The target is a polysaccharide biosynthesis domain-containing protein from Eumetazoa, possibly a single domain of it.

Target sequence: SILQEPADKFGNDPSVEMMWAVKAYEHAETYFNILISVDPTKLKLCKLDNELYSKFRGKFKDLKIDKIVENDIKSEEAKQQWREFCEEFNSQVADWNMATLLRLDSSLDVSEHNTIIVPRTQFLAIEIARNREGLNSDLRTKYSPKRIKDSNNEPTEK

Starting binder, a 66-residue minibinder: MSSQEKFLKKLAKKILSEDYEKVMKKFKENGEAEFEVALDEDDEDNAYIVILDKKEYFEILSYLEQ

Structure prediction before any mutation:
Amino acid sequence: SILQEPADKFGNDPSVEMMWAVKAYEHAETYFNILISVDPTKLKLCKLDNELYSKFRGKFKDLKIDKIVENDIKSEEAKQQWREFCEEFNSQVADWNMATLLRLDSSLDVSEHNTIIVPRTQFLAIEIARNREGLNSDLRTKYSPKRIKDSNNEPTEK
Amino acid sequence: MSSQEKFLKKLAKKILSEDYEKVMKKFKENGEAEFEVALDEDDEDNAYIVILDKKEYFEILSYLEQ
Repeated sequence: SILQEPADKFGNDPSVEMMWAVKAYEHAETYFNILISVDPTKLKLCKLDNELYSKFRGKFKDLKIDKIVENDIKSEEAKQQWREFCEEFNSQVADWNMATLLRLDSSLDVSEHNTIIVPRTQFLAIEIARNREGLNSDLRTKYSPKRIKDSNNEPTEK
Repeated sequence: MSSQEKFLKKLAKKILSEDYEKVMKKFKENGEAEFEVALDEDDEDNAYIVILDKKEYFEILSYLEQ
């Protein structure tokens, strides 16, 4: 599967695996901070944003992505479907198969228990859909207290 | 500086680097303008695109004027 091929090339070298994990966590934290800095419905994640969204909902019409259910990613059927989806973009999406951290529950911050490793193309498809479908739109209010103060919400001292 | 403040300052610097009259023309014609922001200088292929209206444009620029 896609998830095991990077491990075969790099996963047996602990120092390479650690450096890669650090970059993946830095990306996840950076992306979350973007989501709480601007309106997510006005954010494009790549130049193929429209194409990824259209293909995603064409193939996964009713997939619930507000909170990722393990079988929707890890079952053998799900792995095959996602492999087919991601491979359609292998020449069009930069780093299409790079392991990327995806939040499981879109209403929550990045954390060890709220992330799963997926190919970059899968990350893009799901997060583009989350942004367009309003699933990331409440994060600014929930996690950006300074903006809550500016809109006359309850202040915090921290 | 928080990570949120760090991103907003990078976006403000990108906005300032664009031709002002060209940006104002986009607001007049389209109501919005797009700005490409690469957060990792070594990975420009994975840049984000932020869409702003004129009000948001000036709000973000205020981070540079302090």

The site runs along a target helix from Glu26 to Ser37 and the following loop through Leu45, with Arg120 and Ser144 nearby. All structures and binding effects described here are computed, and none has been measured. Each candidate is compared with the reference, the best design up to that point.

## Position 49

Q: Does I49Q make the binder bind the target better?

A: No, predicted binding stays about the same. On the binder's second strand, glutamine keeps isoleucine's packing and backbone hydrogen bond with target Lys44, plausibly because backbone pairing needs no particular side chain. Binder Val50 gains contact with target Leu43, while binder Glu34 loses its salt bridge to Lys44.

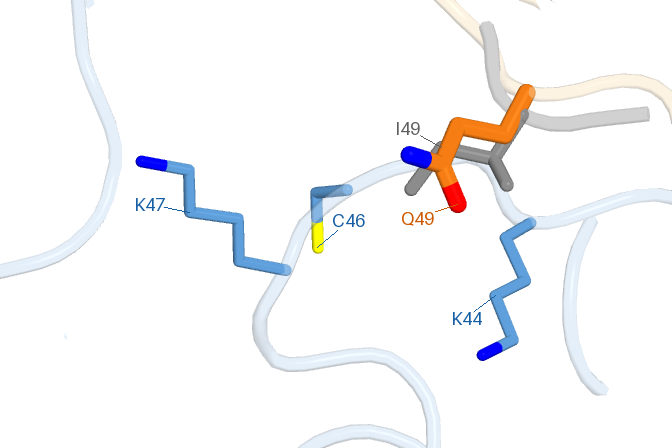
I49Q beside target Lys44, with the old side chain gray, the new one orange and target residues blue. These views use one predicted model apiece and draw its polar contacts as dashes; the description keeps to bonds found in a majority of the models.

## Positions 7 and 56

Q: How is binding affected by F7Y with E56G?

A: Very negatively, in the prediction. In the reference, binder Phe7 packs from the first helix against target Ile34 and Ser37, and binder Glu56 forms a salt bridge with target Lys42. The candidate cannot be placed reliably, so its contacts are unknown. Glycine removes a charge and may loosen the third helix, but this pair cannot assign blame.

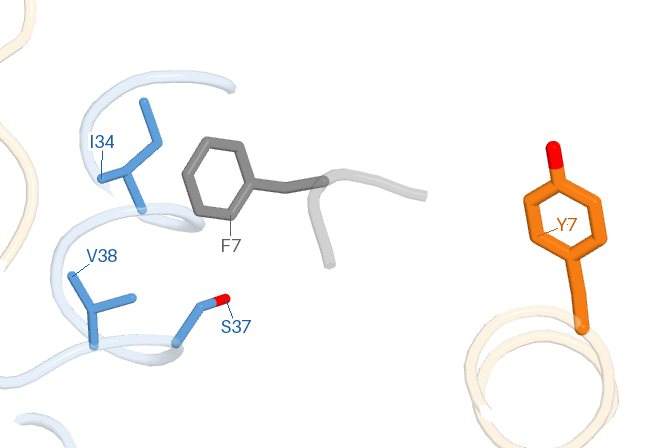
F7Y, laid onto the reference pose, near target Ile34, Ser37 and Val38.

## Position 4

Q: Does Q4N strengthen or weaken the complex?

A: It is predicted to do neither. Gln4, on the binder's first helix, hydrogen-bonds to target Ser144 and the Ile36 backbone and rests against Ser37. The shorter asparagine keeps the Ser144 bond and packs against Ile36 and Ile148, apparently an even trade.

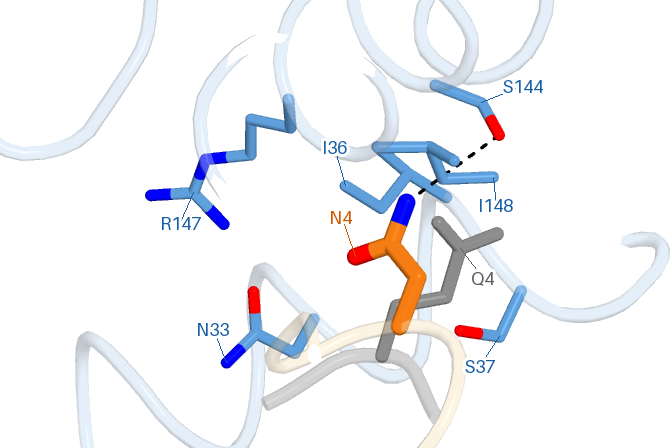
Q4N among target Ile36, Ser37, Ser144 and Ile148.

## Positions 4 and 49

Q: Does Q4K with I49M improve binding?

A: No, it is expected to bind worse. Binder Lys4 lies against target Ile36, Ser144 and Pro145 without glutamine's hydrogen bonds, and binder Ser3 loses its bond to target Asn33. Met49 retains the contacts with target Lys44. The missing polar contacts are a likely cause, though the mutations are not separated.

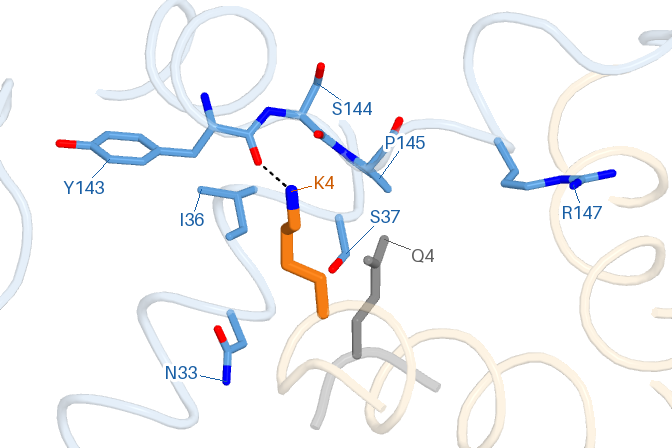
Q4K near target Ile36, Ser144 and Pro145.

## Positions 39 and 41

Q: What do L39A and E41P together do to binding?

A: They improve it in the model, and this candidate becomes the reference. Both lie in a binder loop. Leu39 packs against target Thr30 and Ile34, whereas alanine only grazes His27 and Thr30, and binder Val37 now reaches Ile34. Neither glutamate nor proline at 41 makes a lasting target contact. A smaller side chain and a stiffer loop may seat the binder better, but either mutation could be responsible.

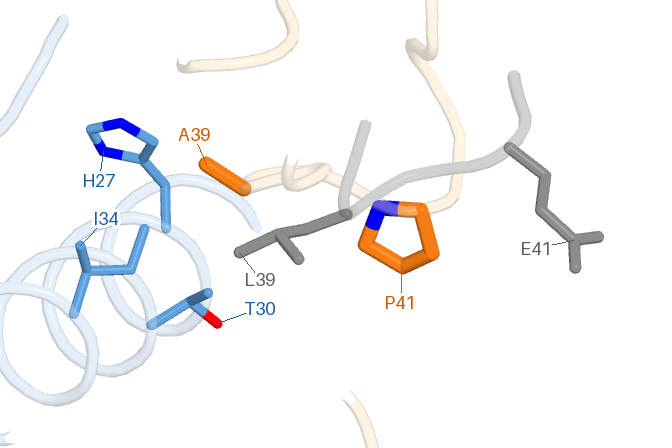
L39A and E41P with target His27, Thr30 and Ile34.

## Positions 50 and 51

Q: Do V50T and I51F strengthen or weaken the complex?

A: They are predicted to weaken it greatly. On the reference's second strand, Val50 packs against target Val38 and Leu43, and Ile51 against target Lys42 and Lys44. No dependable pose emerges for the candidate. Threonine's hydroxyl may suit the hydrophobic patch poorly, or phenylalanine may crowd the strand.

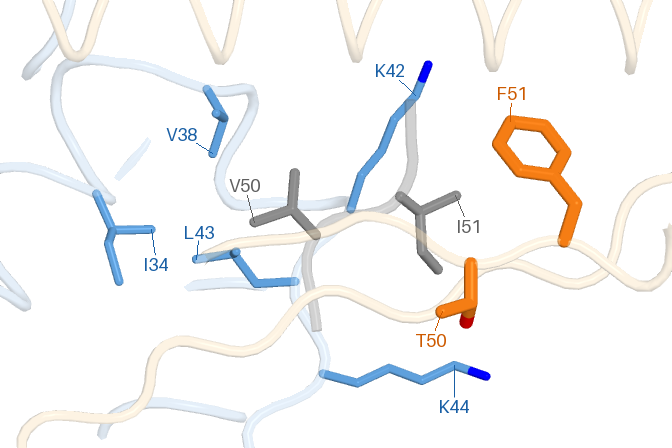
V50T and I51F, laid onto the reference pose, near target Val38, Lys42, Leu43 and Lys44.

## Position 66

Q: Does Q66L make the binder bind better?

A: No, computed binding is about level. Neither side chain at the binder's C-terminus holds on to the target. Binder Ser3 gains a hydrogen bond to target Glu29 and binder Leu52 meets target Val38, without evident benefit.

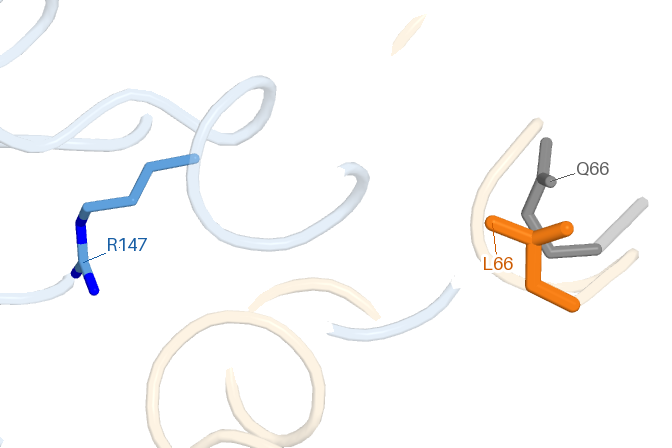
Q66L with target Arg147.

## Positions 4 and 46

Q: How is binding affected by Q4N with N46Y?

A: Hardly at all, by prediction. Binder Asn4 hydrogen-bonds to target Asn33 and Ser37, giving up glutamine's bonds to Ser144 and the Ile36 backbone. In the binder's loop, Tyr46 replaces asparagine's bonds to target Asp95 and Arg120 with one to His27, and packs against His27 and Arg120. Gains and losses seem to balance.

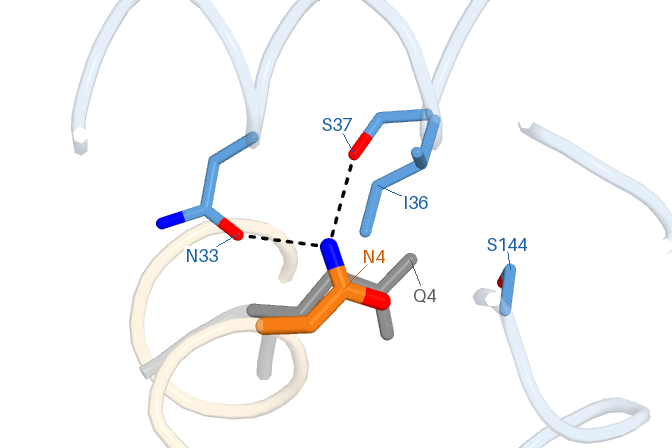
Q4N near target Asn33, Ile36, Ser37 and Ser144.

## Position 4 again

Q: Does Q4H strengthen or weaken the complex?

A: It strengthens the modelled complex and is carried forward. Histidine keeps glutamine's hydrogen bond to target Ser37 and loses those to Ile36 and Ser144, but packs against Asn33, Ile36, Ser144, Arg147 and Ile148. A flat, polar ring probably fills this partly polar niche better than an amide or a flexible lysine.

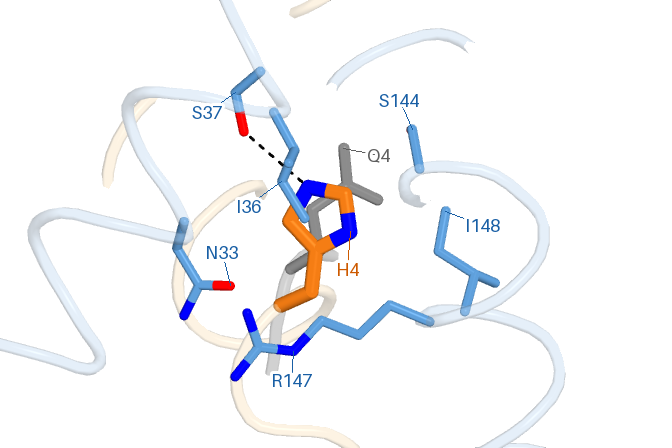
Q4H among target Asn33, Ile36, Ser37, Ser144, Arg147 and Ile148.

## Positions 40 and 49

Q: Does D40S with I49T give better binding?

A: Yes, predicted binding goes up, and both mutations join the reference. Binder Asp40 has no stable target contact, whereas serine rests against target His27. Thr49 preserves the contacts with target Lys44. Binder Pro41 and Tyr48 gain packing against target Glu26 and His27, respectively.

Binder Asp43 moves away from the like-charged target Asp95, although binder Asn46 loses its bond to Asp95 and binder Asp42 its salt bridge to target Lys23. A less acidic loop may settle better near Glu26, but neither mutation is tested alone.

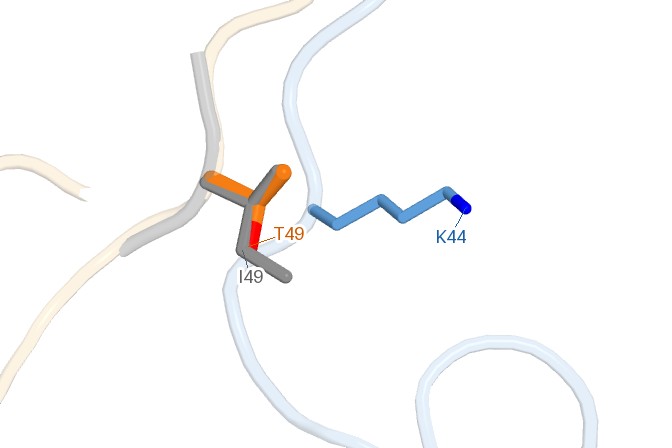
I49T beside target Lys44.

## Position 11

Q: What effect does L11Q have on binding?

A: A strongly negative one, as computed. Binder Leu11, on the first helix, only brushes target Ser37 and Val38, and glutamine makes no steady contact. Yet binder Ser3 loses its bonds to target Glu29 and Asn33, and binder Phe7 loses contact with Ser37. Leucine may hold this helix in position through hydrophobic packing that glutamine cannot supply.

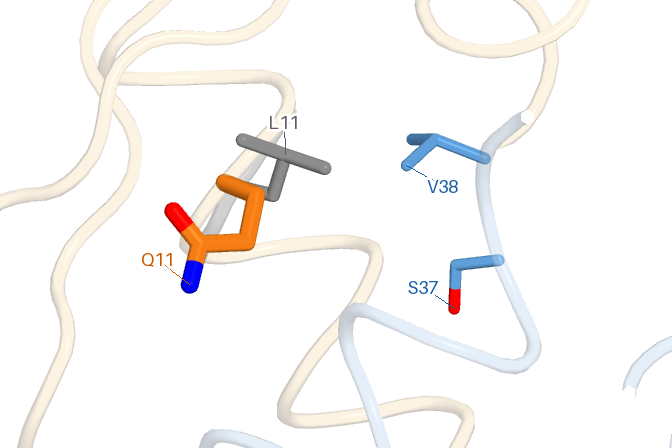
L11Q near target Ser37 and Val38.

## Positions 47 and 66

Q: Do A47T and Q66L strengthen or weaken the complex?

A: Neither, according to the prediction. Binder position 47, on the second strand, and position 66 make no persistent target contact before or after, which fits the level result.

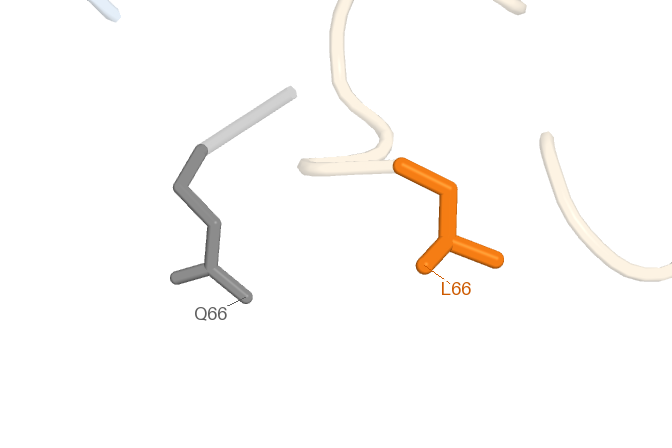
Q66L, with the reference laid onto the new pose and no target residue close enough to draw.

## Positions 7 and 56 again

Q: Does F7M with E56S help the binder bind?

A: No, modelled binding is worse. Binder Phe7 now spans target Thr30, Asn33, Ile34 and Ser37, while methionine reaches only Asn33 and Ile34. Ser56 loses glutamate's salt bridge to target Lys42, along with its repulsion from target Asp39. Binder Glu32 picks up a bridge to Lys42, which does not rescue the candidate.

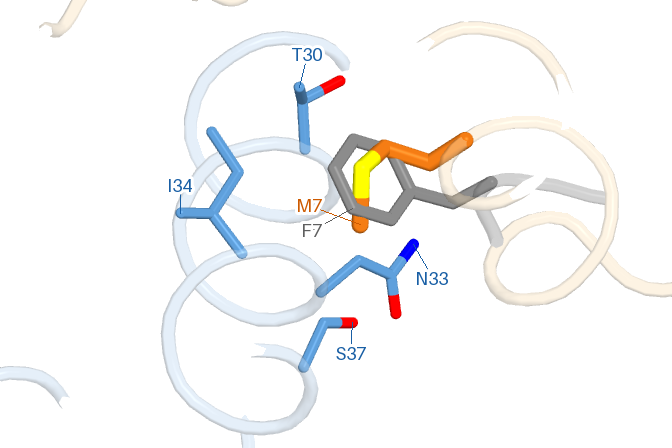
F7M against target Thr30, Asn33, Ile34 and Ser37.

## Position 46

Q: How is binding affected by N46E?

A: It isn't really, in the model. The binder's hydrogen bond to target Arg120 becomes a salt bridge, and binder Tyr48 trades packing against target His27 for Ile34. Water competes well for charged groups, which may limit the gain.

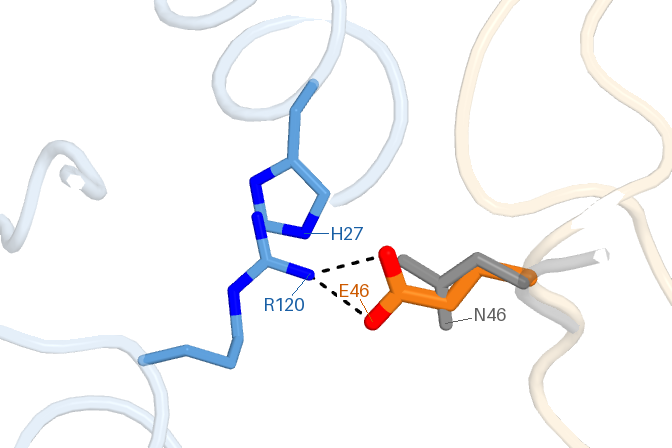
N46E near target His27 and Arg120.

## Position 45

Q: Does D45E strengthen or weaken the complex?

A: It is expected to do neither. This binder loop residue keeps its charge, and even the longer glutamate finds no lasting partner on the target.

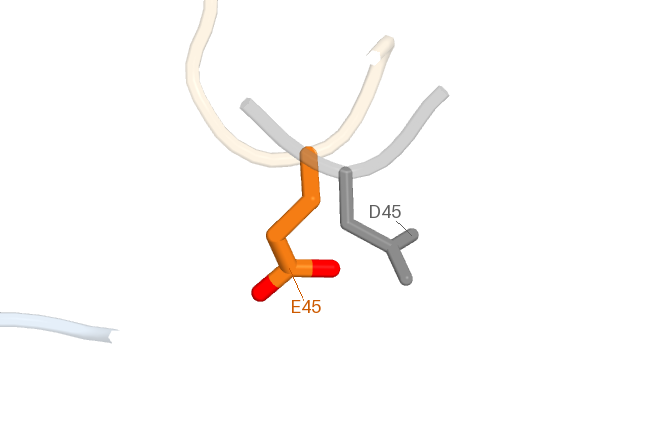
D45E, with no target residue close enough to draw.

## Positions 7 and 34

Q: Does F7L with E34P make binding tighter?

A: No, predicted binding is far worse. Binder Leu7 retains target Asn33 and Ile34 but misses Thr30 and Ser37. Pro34 removes the binder's salt bridge to target Lys44 and, lacking a backbone NH, may distort the first strand. Binder Pro41 also leaves target Glu26. Either mutation could contribute to the drop.

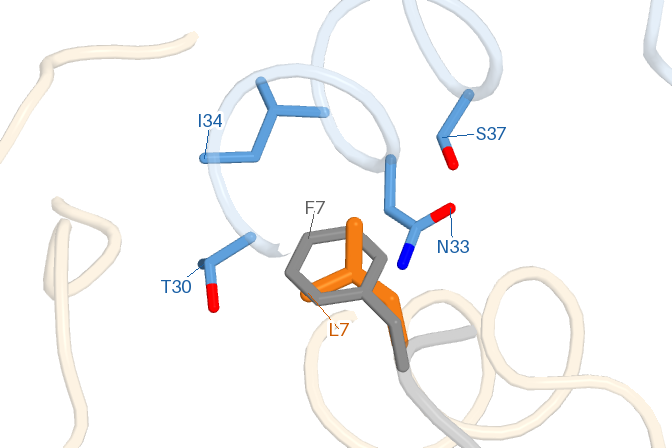
F7L against target Thr30, Asn33, Ile34 and Ser37.

## Position 7

Q: How does F7M alone affect binding?

A: Negatively, by computation. Binder Met7 again contacts target Asn33 and Ile34 while losing Thr30 and Ser37. This mutation is therefore costly even without E56S, perhaps because a flexible chain fits the target helix less well than a rigid ring.

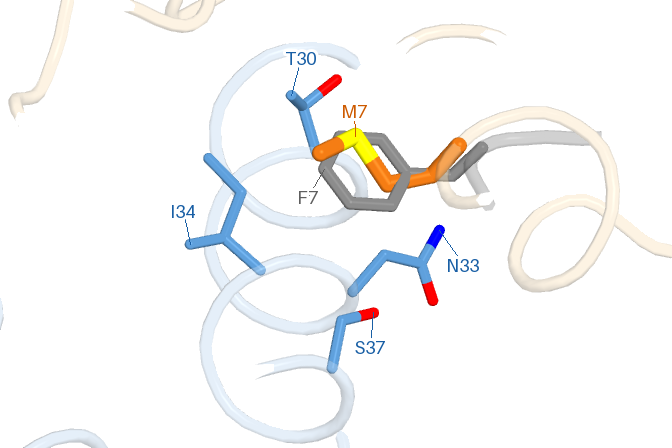
F7M with target Thr30, Asn33, Ile34 and Ser37.

## Position 7 again

Q: Does F7Y alone strengthen or weaken the complex?

A: It does neither in the prediction. Binder Tyr7 keeps target Asn33 and Ile34 and loses Thr30 and Ser37, just as methionine does, so the contacts do not explain the difference. The aromatic ring itself may matter. This also casts suspicion on E56G in the earlier pairing, although that involved a different reference.

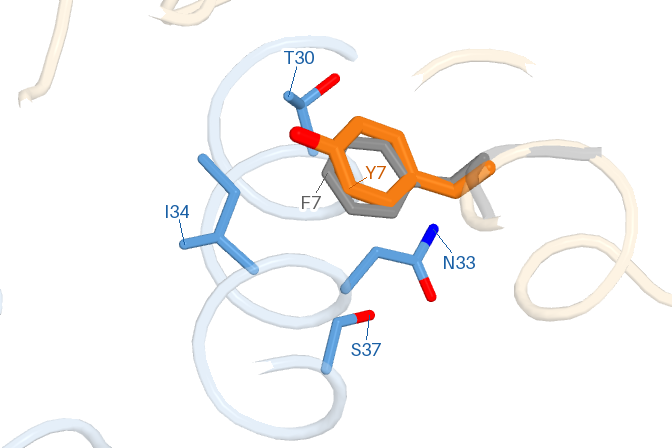
F7Y against target Thr30, Asn33, Ile34 and Ser37.

## Positions 48 and 49

Q: Does Y48F with T49V make the binder bind better?

A: No, it is predicted to bind worse. Binder Phe48 still packs against target His27, Tyr31 and Leu45, and adds Ile34, but loses tyrosine's hydrogen bond to His27. Val49 keeps the contacts with target Lys44. Binder Asn46 regains its bond to target Asp95, but binder Asp43 again approaches that like charge. Both mutations remove a hydroxyl, and either loss could matter.

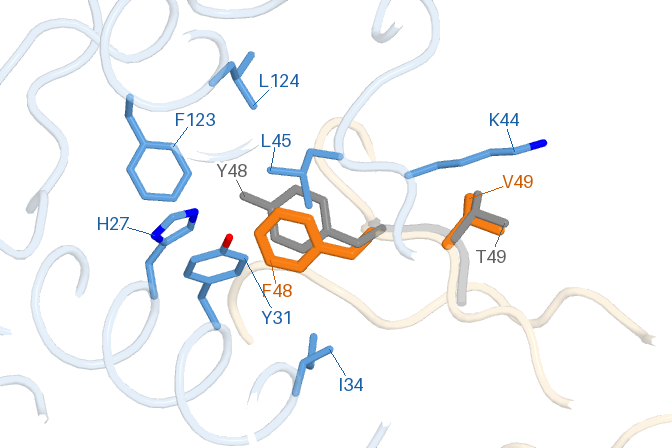
Y48F and T49V near target His27, Tyr31, Ile34, Lys44 and Leu45.

## What the target wants

The best design carries Q4H, L39A, D40S, E41P and I49T. It is predicted to bind far better than the starting binder, with a confidently modelled interface.

Final binder: MSSHEKFLKKLAKKILSEDYEKVMKKFKENGEAEFEVAASPDDEDNAYTVILDKKEYFEILSYLEQ

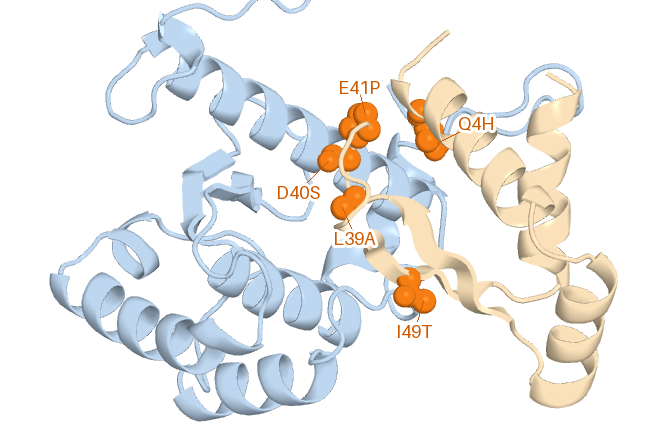
The final complex, with the target pale blue, the binder pale orange and side chains that differ from the start as orange spheres.

On the binder's first helix, the predictions favor histidine at 4 beside target Asn33, Ile36 and Ser37, an aromatic ring at 7 over Asn33 and Ile34, and leucine at 11 despite its light contact. In the loop facing target Glu26 and His27, they favor the compact, uncharged run of Ala39, Ser40 and Pro41, whose individual contributions are unresolved.

On the second strand, they favor Tyr48 bonding to target His27, Thr49 pairing through its backbone with Lys44, and aliphatic residues at 50 to 52 against Val38, Lys42 and Leu43. Binder Glu34 and Glu56 supply salt bridges to the two lysines. Binder positions 45, 46, 47 and 66 tolerate the substitutions tried.

The predictions argue against glutamine at 11 and methionine at 7. The pairs Q4K with I49M, F7Y with E56G, F7L with E34P, V50T with I51F, and Y48F with T49V are also best avoided, though no single mutation in them is shown to be the cause.